The target is a DUF5666 domain-containing protein from Acidobacteriota: MVPIVVDTAVPIVVNAIKPKPKPNGVVKFEGLVLNSNTAQITARAKGNDMTIQTFSLSPEASAKMQQIVDKGGYQYGDKVTIYYDPATMRAIKFKGKPSKPI

The starting design was a helical minibinder of 83 residues: MSAELRNHTEAIRNVLSMMREQGYSYDAYPIGKMYDYLTDFLDERISAGELRRKLLGLRKYSKYYSEQMRFLIKVLLRFLDAQ

The two are predicted to dock like this:
């Protein structure tokens, strides 16, 4: 992870420079589901090694997960893409079709 | 323990908690045992070395467990060995 330098003293080059808005970065995690419920999702990274990460679900992501859980939920090993806020480890959004429930 | 080890241990315990809530009766014994071992480790009641020995004990019988359960045991052991 590369921290963003947030306090760059850049002179106004043009016109009135007010403080730059902070970037609102959302990071992508591509993984395979280990388990999930309406509060959280835990997945292993598709890439390097045995990286495992848990993300709490935003209210919007939780509502979507509830619909998935109602239909049987994600199964172990299902592919998922999780869009999260790295400051909080909160998933704002996720994508990936759950496999057929057992 | 390192922050990275703590985070991985907590993530794995979260998976075990969800499996228990979801009624994984096939794996009920190793789920309960591993959950308790991880809790003891996270609470610093046992060392990383003792956790490793307990996980090796579970692995001895892992041919009787689901693939998911075998993965959880294996990945934590590999992470402990990398410490």
């Amino acid at each position: 992870m590369v921290p963003i330098v947030v306090d760059t003293a850049v002179p106004i080059v043009v016109n009135a420079i007010k403080p730059k808005p902070k970037p609102n970065g959302v990071v992508k995690f591509e993984g395979l589901v280990l388990n999930s419920n309406t509060a959280q999702i835990t997945a292993r990274a598709k890439g390097n090694d045995m990286t495992i990460q848990t993300f709490s679900l935003s209210p919007e992501a939780s509502a979507k997960m509830q619909q998935i859980v109602d239909k049987g939920g994600y199964q172990y090993g299902d592919k998922v893409t999780i869009y999260y806020d790295p400051a909080t480890m909160r998933a704002i959004k996720f994508k990936g079709k759950p496999s057929k429930p057992i | 323990m390192s922050a990275e080890l703590r985070n991985h241990t907590e993530a794995i315990r979260n998976v075990l908690s969800m499996m228990r809530e979801q009624g994984y009766s096939y794996d009920a014994y190793p789920i309960g045992k591993m959950y308790d071992y991880l809790t003891d480790f996270l609470d610093e009641r046992i060392s990383a070395g003792e956790l490793r020995r307990k996980l090796l004990g579970l692995r001895k019988y892992s041919k009787y467990y689901s693939e998911q359960m075998r993965f959880l045991i294996k990945v934590l052991l590999r992470f402990l060995d990398a410490q």

The site spans target strand residues L34 to N37, Q40, T42, R44 and I52 to T54, with D49, M50 and Y76 in loops. The binder met it with H8, I12, V15, M18 and Q22 on helix 1, and Q68, F71, V75 and R78 on helix 4. All the structures and effects described here were computed, with the interface assessed in predicted models rather than measured.

The first step replaced H with F at binder position 8 and Y with K at position 29, and was expected to reduce affinity sharply. No reliable bound structure emerged. H8 had rested on target I52 and hydrogen-bonded to its backbone, while Y29, on helix 2, had no steady contact. Either replacement could have been responsible.

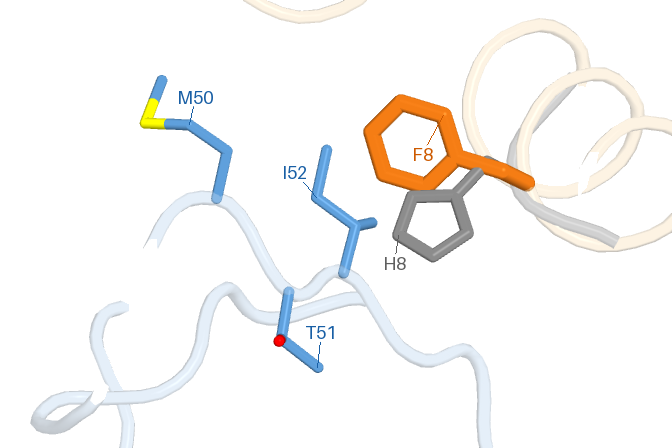
H to F at position 8, overlaid on the earlier pose near target M50, T51 and I52, with the old side chain gray, the new one orange and target residues blue. Here and below, any dashes link polar atoms that lie close in one sampled model; a bond that most other predictions lack is treated as absent in the text.

Replacing M with L at position 18 and F with Y at position 71 was predicted to be strongly deleterious. The complex could no longer be modelled with confidence. M18 had lain across target N35, S36, N37 and Q40, and F71 against L34, R44 and Y76. A branched leucine might fit poorly, as might tyrosine's added hydroxyl.

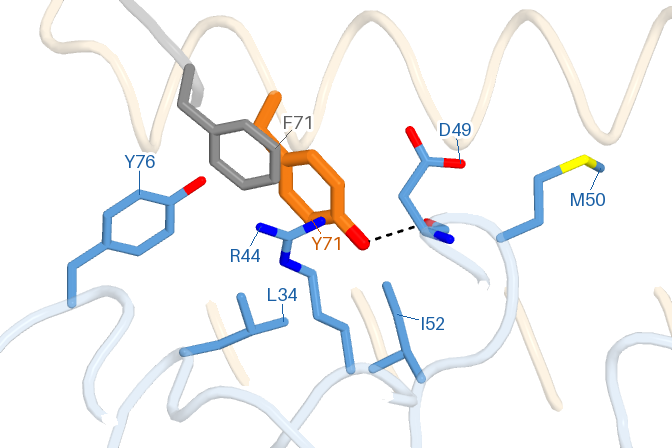
F to Y at position 71, with target L34, R44, D49, M50, I52 and Y76.

M to V at position 18, with F to R at position 71, was expected to reduce affinity greatly, and the binder's placement was uncertain. Valine lacks methionine's reach, and arginine would bring a positive charge close to target R44. Both are plausible costs.

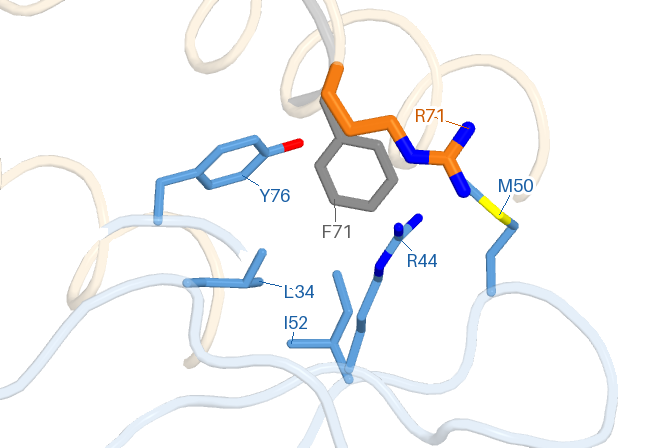
F to R at position 71, laid over the earlier pose beside target L34, R44, M50, I52 and Y76.

Next came F to M at position 71 and R to I at position 78, predicted to be highly deleterious. Neither new side chain could be placed reliably. Methionine is hydrophobic but lacks a flat ring, and isoleucine may be too short to reach target M50 as R78 had.

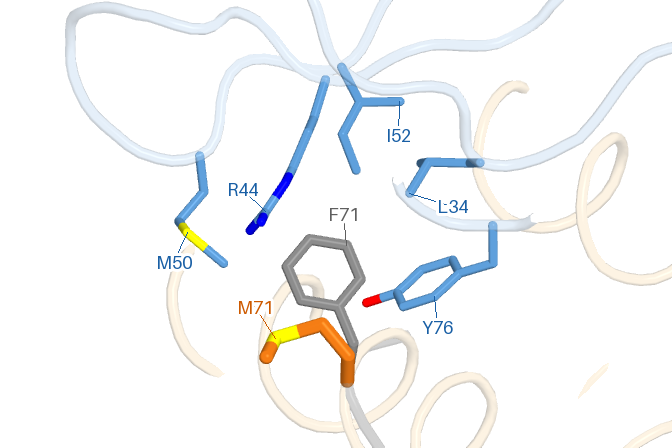
F to M at position 71, superimposed on the earlier pose with target L34, R44, M50, I52 and Y76.

Exchanging Q for Y at position 22 and F for W at position 71 was expected to reduce affinity steeply. The model gave no dependable complex. Q22 had hydrogen-bonded to target N35 and the backbone of S36, an arrangement tyrosine would struggle to copy, and tryptophan may have crowded the space F71 filled.

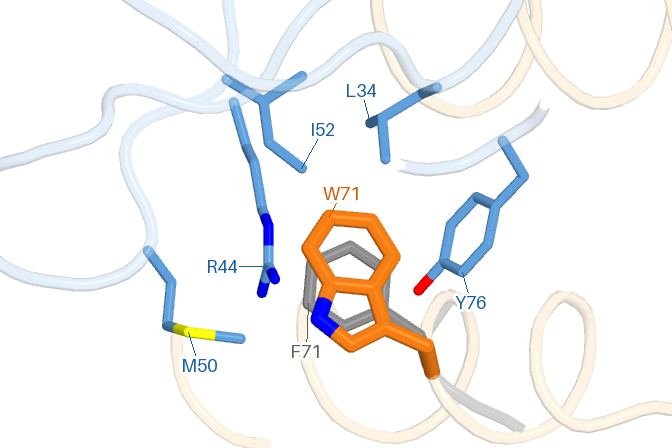
F to W at position 71, set on the earlier pose among target L34, R44, M50, I52 and Y76.

F to W at position 71, this time with Q to M at position 68, was predicted to be severely deleterious, with no trustworthy pose. Q68 had leaned on target Y76 and hydrogen-bonded to the backbone of L34, a bond methionine's side chain cannot donate. Tryptophan's bulk remained a suspect too.

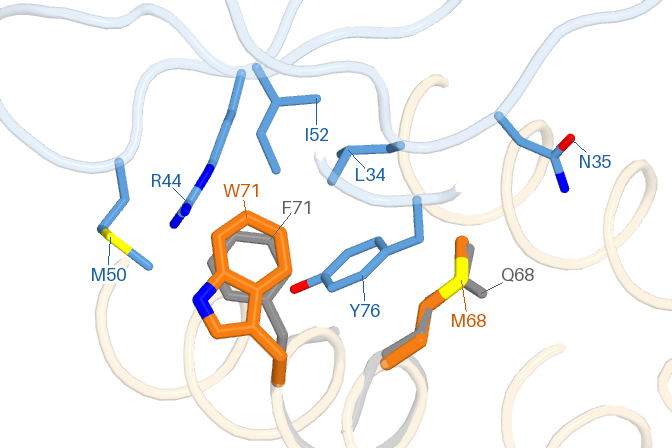
F to W at position 71 and Q to M at position 68, overlaid on the earlier pose with target L34, N35, R44, M50, I52 and Y76.

The following step, N to Q at position 14 and Q to Y at position 68, was expected to reduce affinity by a wide margin. Its docking was uncertain. N14 had only brushed target Q40, T42 and T54, so suspicion fell more on the rigid tyrosine, which might not reach the L34 backbone at a useful angle.

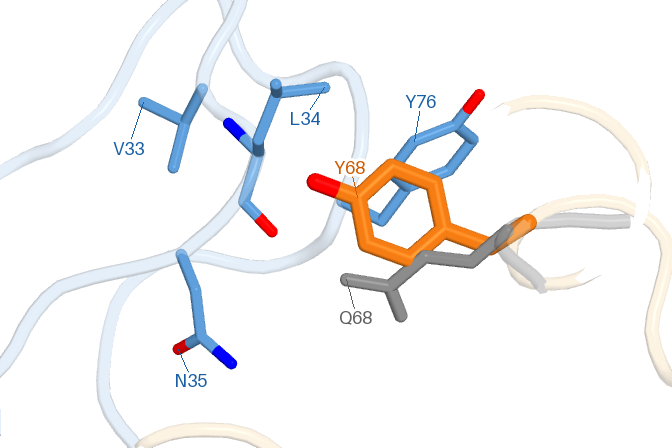
Q to Y at position 68, laid over the earlier pose near target V33, L34, N35 and Y76.

M to Q at position 19 and E to L at position 67 were together predicted to be strongly deleterious, leaving no convincing complex. M19 had merely grazed target N35, and E67 target Y76. Such faint contacts do not explain the loss.

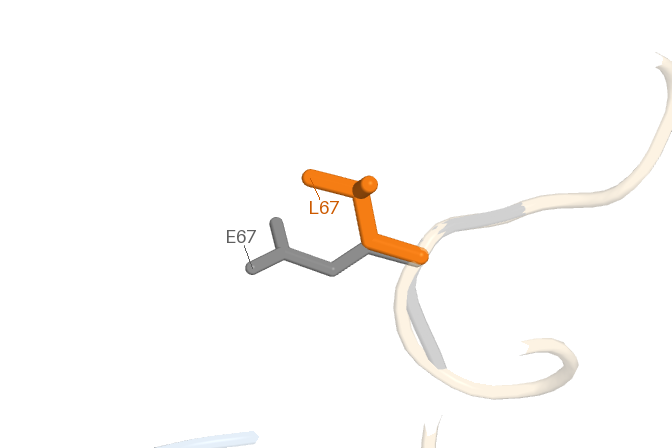
E to L at position 67, overlaid on the earlier pose, with no target residue close enough to draw.

Pairing H to F at position 8 with V to S at position 75 was expected to reduce affinity heavily. The pose was again unreliable. V75 had nestled against target M50 and I52, hydrophobic neighbors that a small, polar serine would cover poorly. The contribution of F8 could not be separated out.

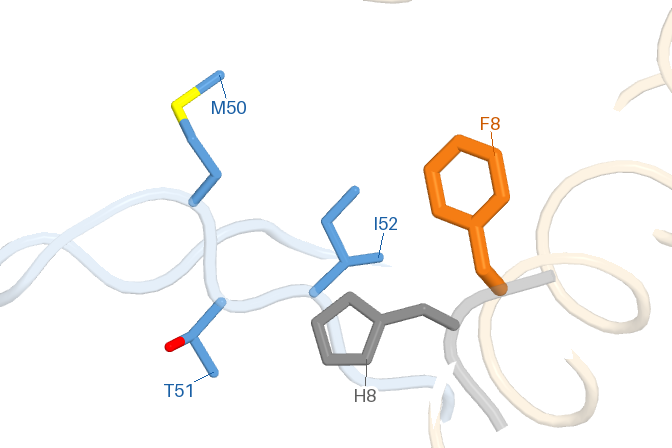
H to F at position 8, superimposed on the earlier pose beside target M50, T51 and I52.

With V to H at position 15 and F to D at position 71, the design was expected to have much reduced affinity, and no clear binding mode appeared. V15 had sat against target L34 and T42. Both replacements put polar groups beside L34, and any attraction between aspartate and target R44 apparently did not compensate.

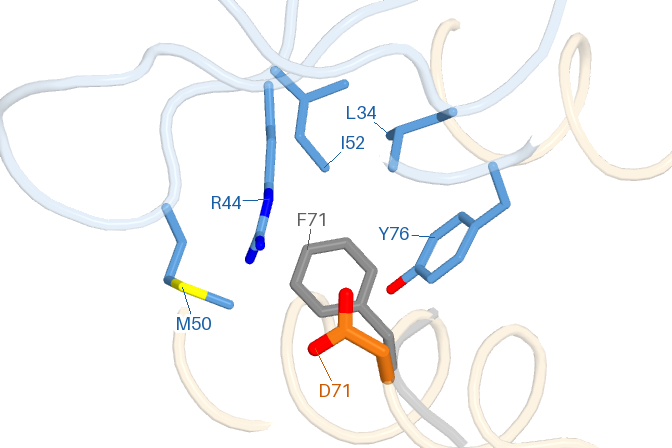
F to D at position 71, set on the earlier pose with target L34, R44, M50, I52 and Y76.

Trimming I to V at position 12 and V to A at position 15 was predicted to be highly deleterious. No confident structure resulted. I12 had touched target I52, and shortening both side chains may have left gaps over I52, L34 and T42.

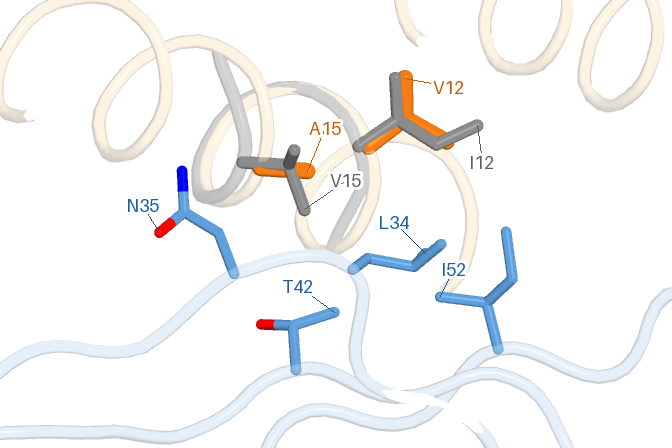
V to A at position 15 and I to V at position 12, overlaid on the earlier pose near target L34, N35, T42 and I52.

Replacing A with S at position 11 and F with K at position 79 was expected to enhance affinity, and this design became the current lead. A11 had lightly touched target T42, I52 and T54, whereas S11 hydrogen-bonded to T54. A small hydroxyl suits a threonine neighbor, adding a polar link with little bulk. K79 grazed target M50, where F79 had made no steady contact. The new bond is a plausible explanation, though the replacements were not tested apart.

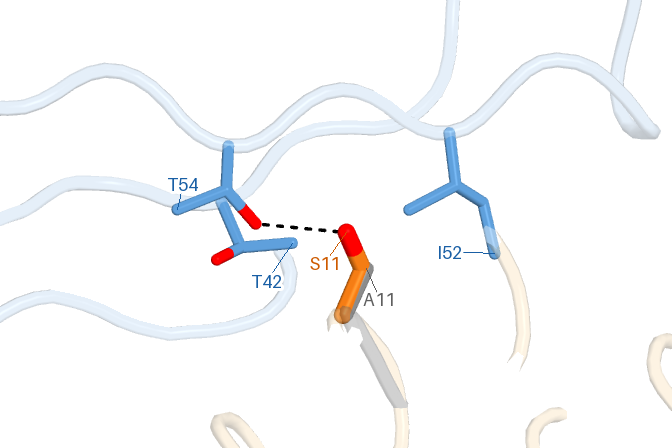
A to S at position 11, with the old binder laid onto the new pose near target T42, I52 and T54.

On that new lead, E to L at position 4 and Q to I at position 68 were predicted to be severely deleterious, and the pose became uncertain. E4 had no steady target contact. Isoleucine, like methionine before it, could not supply the side-chain hydrogen bond to target L34's backbone, which may have mattered.

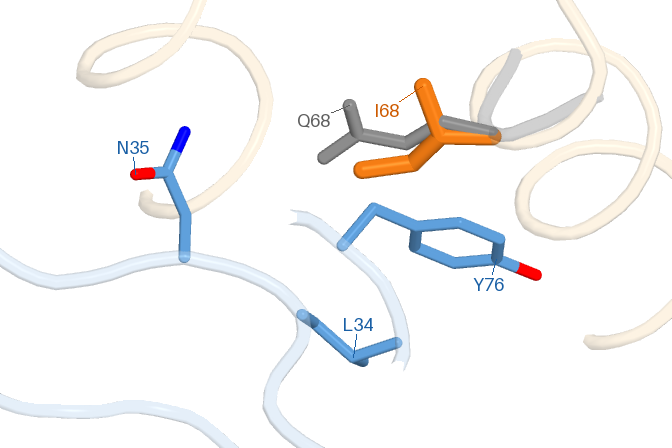
Q to I at position 68, laid over the earlier pose beside target L34, N35 and Y76.

Y to E at position 29, with Q to R at position 68, was expected to enhance affinity greatly, and both were carried forward. R68 kept the hydrogen bond to target L34's backbone and the contact with Y76. Arginine, like glutamine, is a flexible donor, and its flat, charged end can sit well against an aromatic ring. Binder F71 meanwhile traded contact with Y76 for I52. Position 29 stayed off the interface, and the contacts alone do not account for so large a gain or assign it to either replacement.

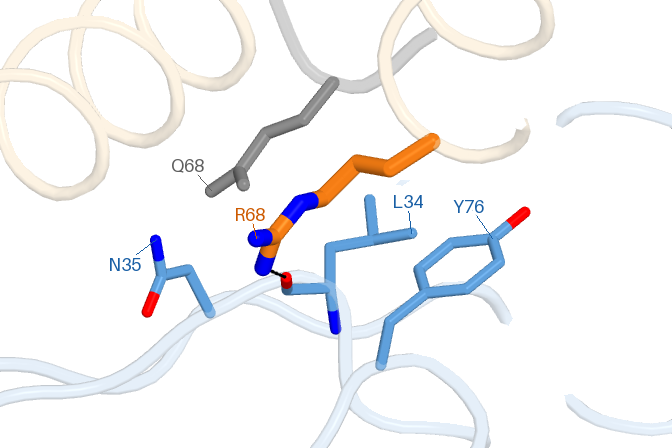
Q to R at position 68, with target L34, N35 and Y76.

H to F at position 8, now alongside Y to D at position 24, was predicted to be beneficial, giving a new current lead. By this point H8 had been hydrogen-bonding to the backbones of target M50 and I52. F8 gave up those bonds and packed against both residues, whose hydrophobic side chains suit a phenyl ring, while binder I12 lost touch with I52. Loop position 24 made no steady contact before or after. The earlier losses with F8 therefore probably reflected its partner replacements or the older background.

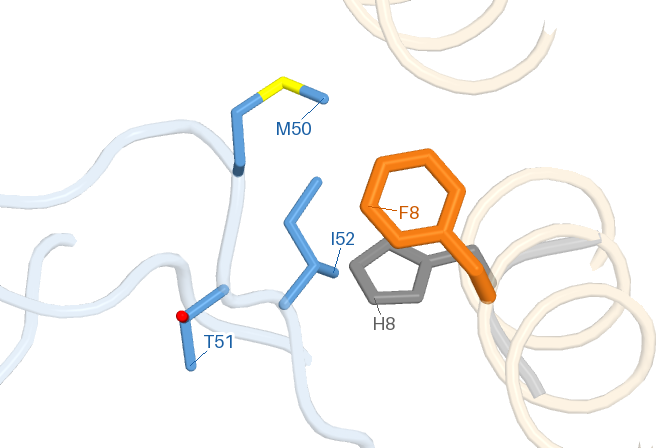
H to F at position 8, with target M50, T51 and I52.

Changing F to M at position 8 and E to K at position 67 was predicted to be neutral, so the current lead stood. M8 still covered target M50 and I52, and K67 lay against Y76 as E67 had. Binder N7 gained a hydrogen bond to the I52 backbone and V15 reached N35, without net benefit. Both replaced positions seemed tolerant, provided the packing survived.

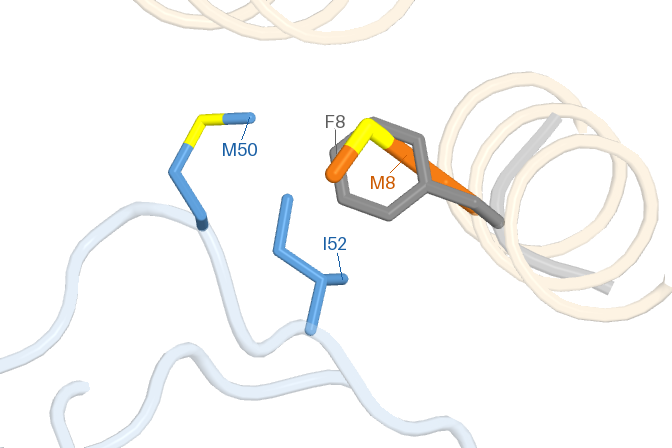
F to M at position 8, with the old binder laid onto the new pose near target M50 and I52.

V to I at position 15 and F to H at position 71 were expected to reduce affinity sharply. I15 kept target T42, and H71 kept R44, D49 and I52, but both lost L34. H71 gained a hydrogen bond to the D49 backbone, and binder K74 formed a salt bridge with D49. However, the binder's F8 lost I52, S11 lost its bond to T54, and N14 left Q40. The new polar links apparently could not repay this wider loosening.

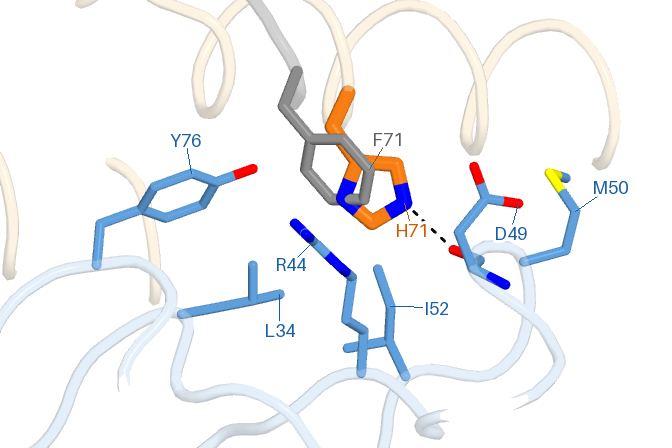
F to H at position 71, with target L34, R44, D49, M50, I52 and Y76.

The best design overall carried F8, S11, D24, E29, R68 and K79. It had a confidently modelled interface and was expected to have much higher affinity than the start: MSAELRNFTESIRNVLSMMREQGDSYDAEPIGKMYDYLTDFLDERISAGELRRKLLGLRKYSKYYSERMRFLIKVLLRKLDAQ

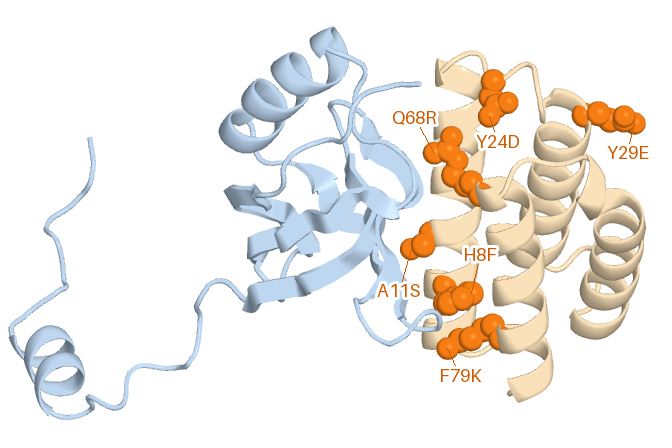
The whole final complex, with the target pale blue, the binder pale orange and side chains that differ from the start as orange spheres.

For this target, the predictions favor hydrophobic cover over L34, M50 and I52, edged with hydrogen bonds. On the binder, that means V15 against L34 and T42, F71 against L34, R44, D49 and I52, and F8 (or M8) and V75 over M50 and I52. The long side chains of R78 and K79 also rest on M50, and M18 spans N35 to N37 and Q40. For the polar links, the models favor a small hydroxyl at position 11 for T54, glutamine at 22 for N35 and S36, and a flexible donor at 68, with arginine in the best design, for the L34 backbone beside Y76.

The predictions argue against replacing F71 or V15, shortening M18, making position 75 polar, putting M, I or Y at 68, or gaining bonds to D49 at the expense of packing on L34. Since every step changed two residues, these preferences remain inferences, best supported where different pairings pointed the same way.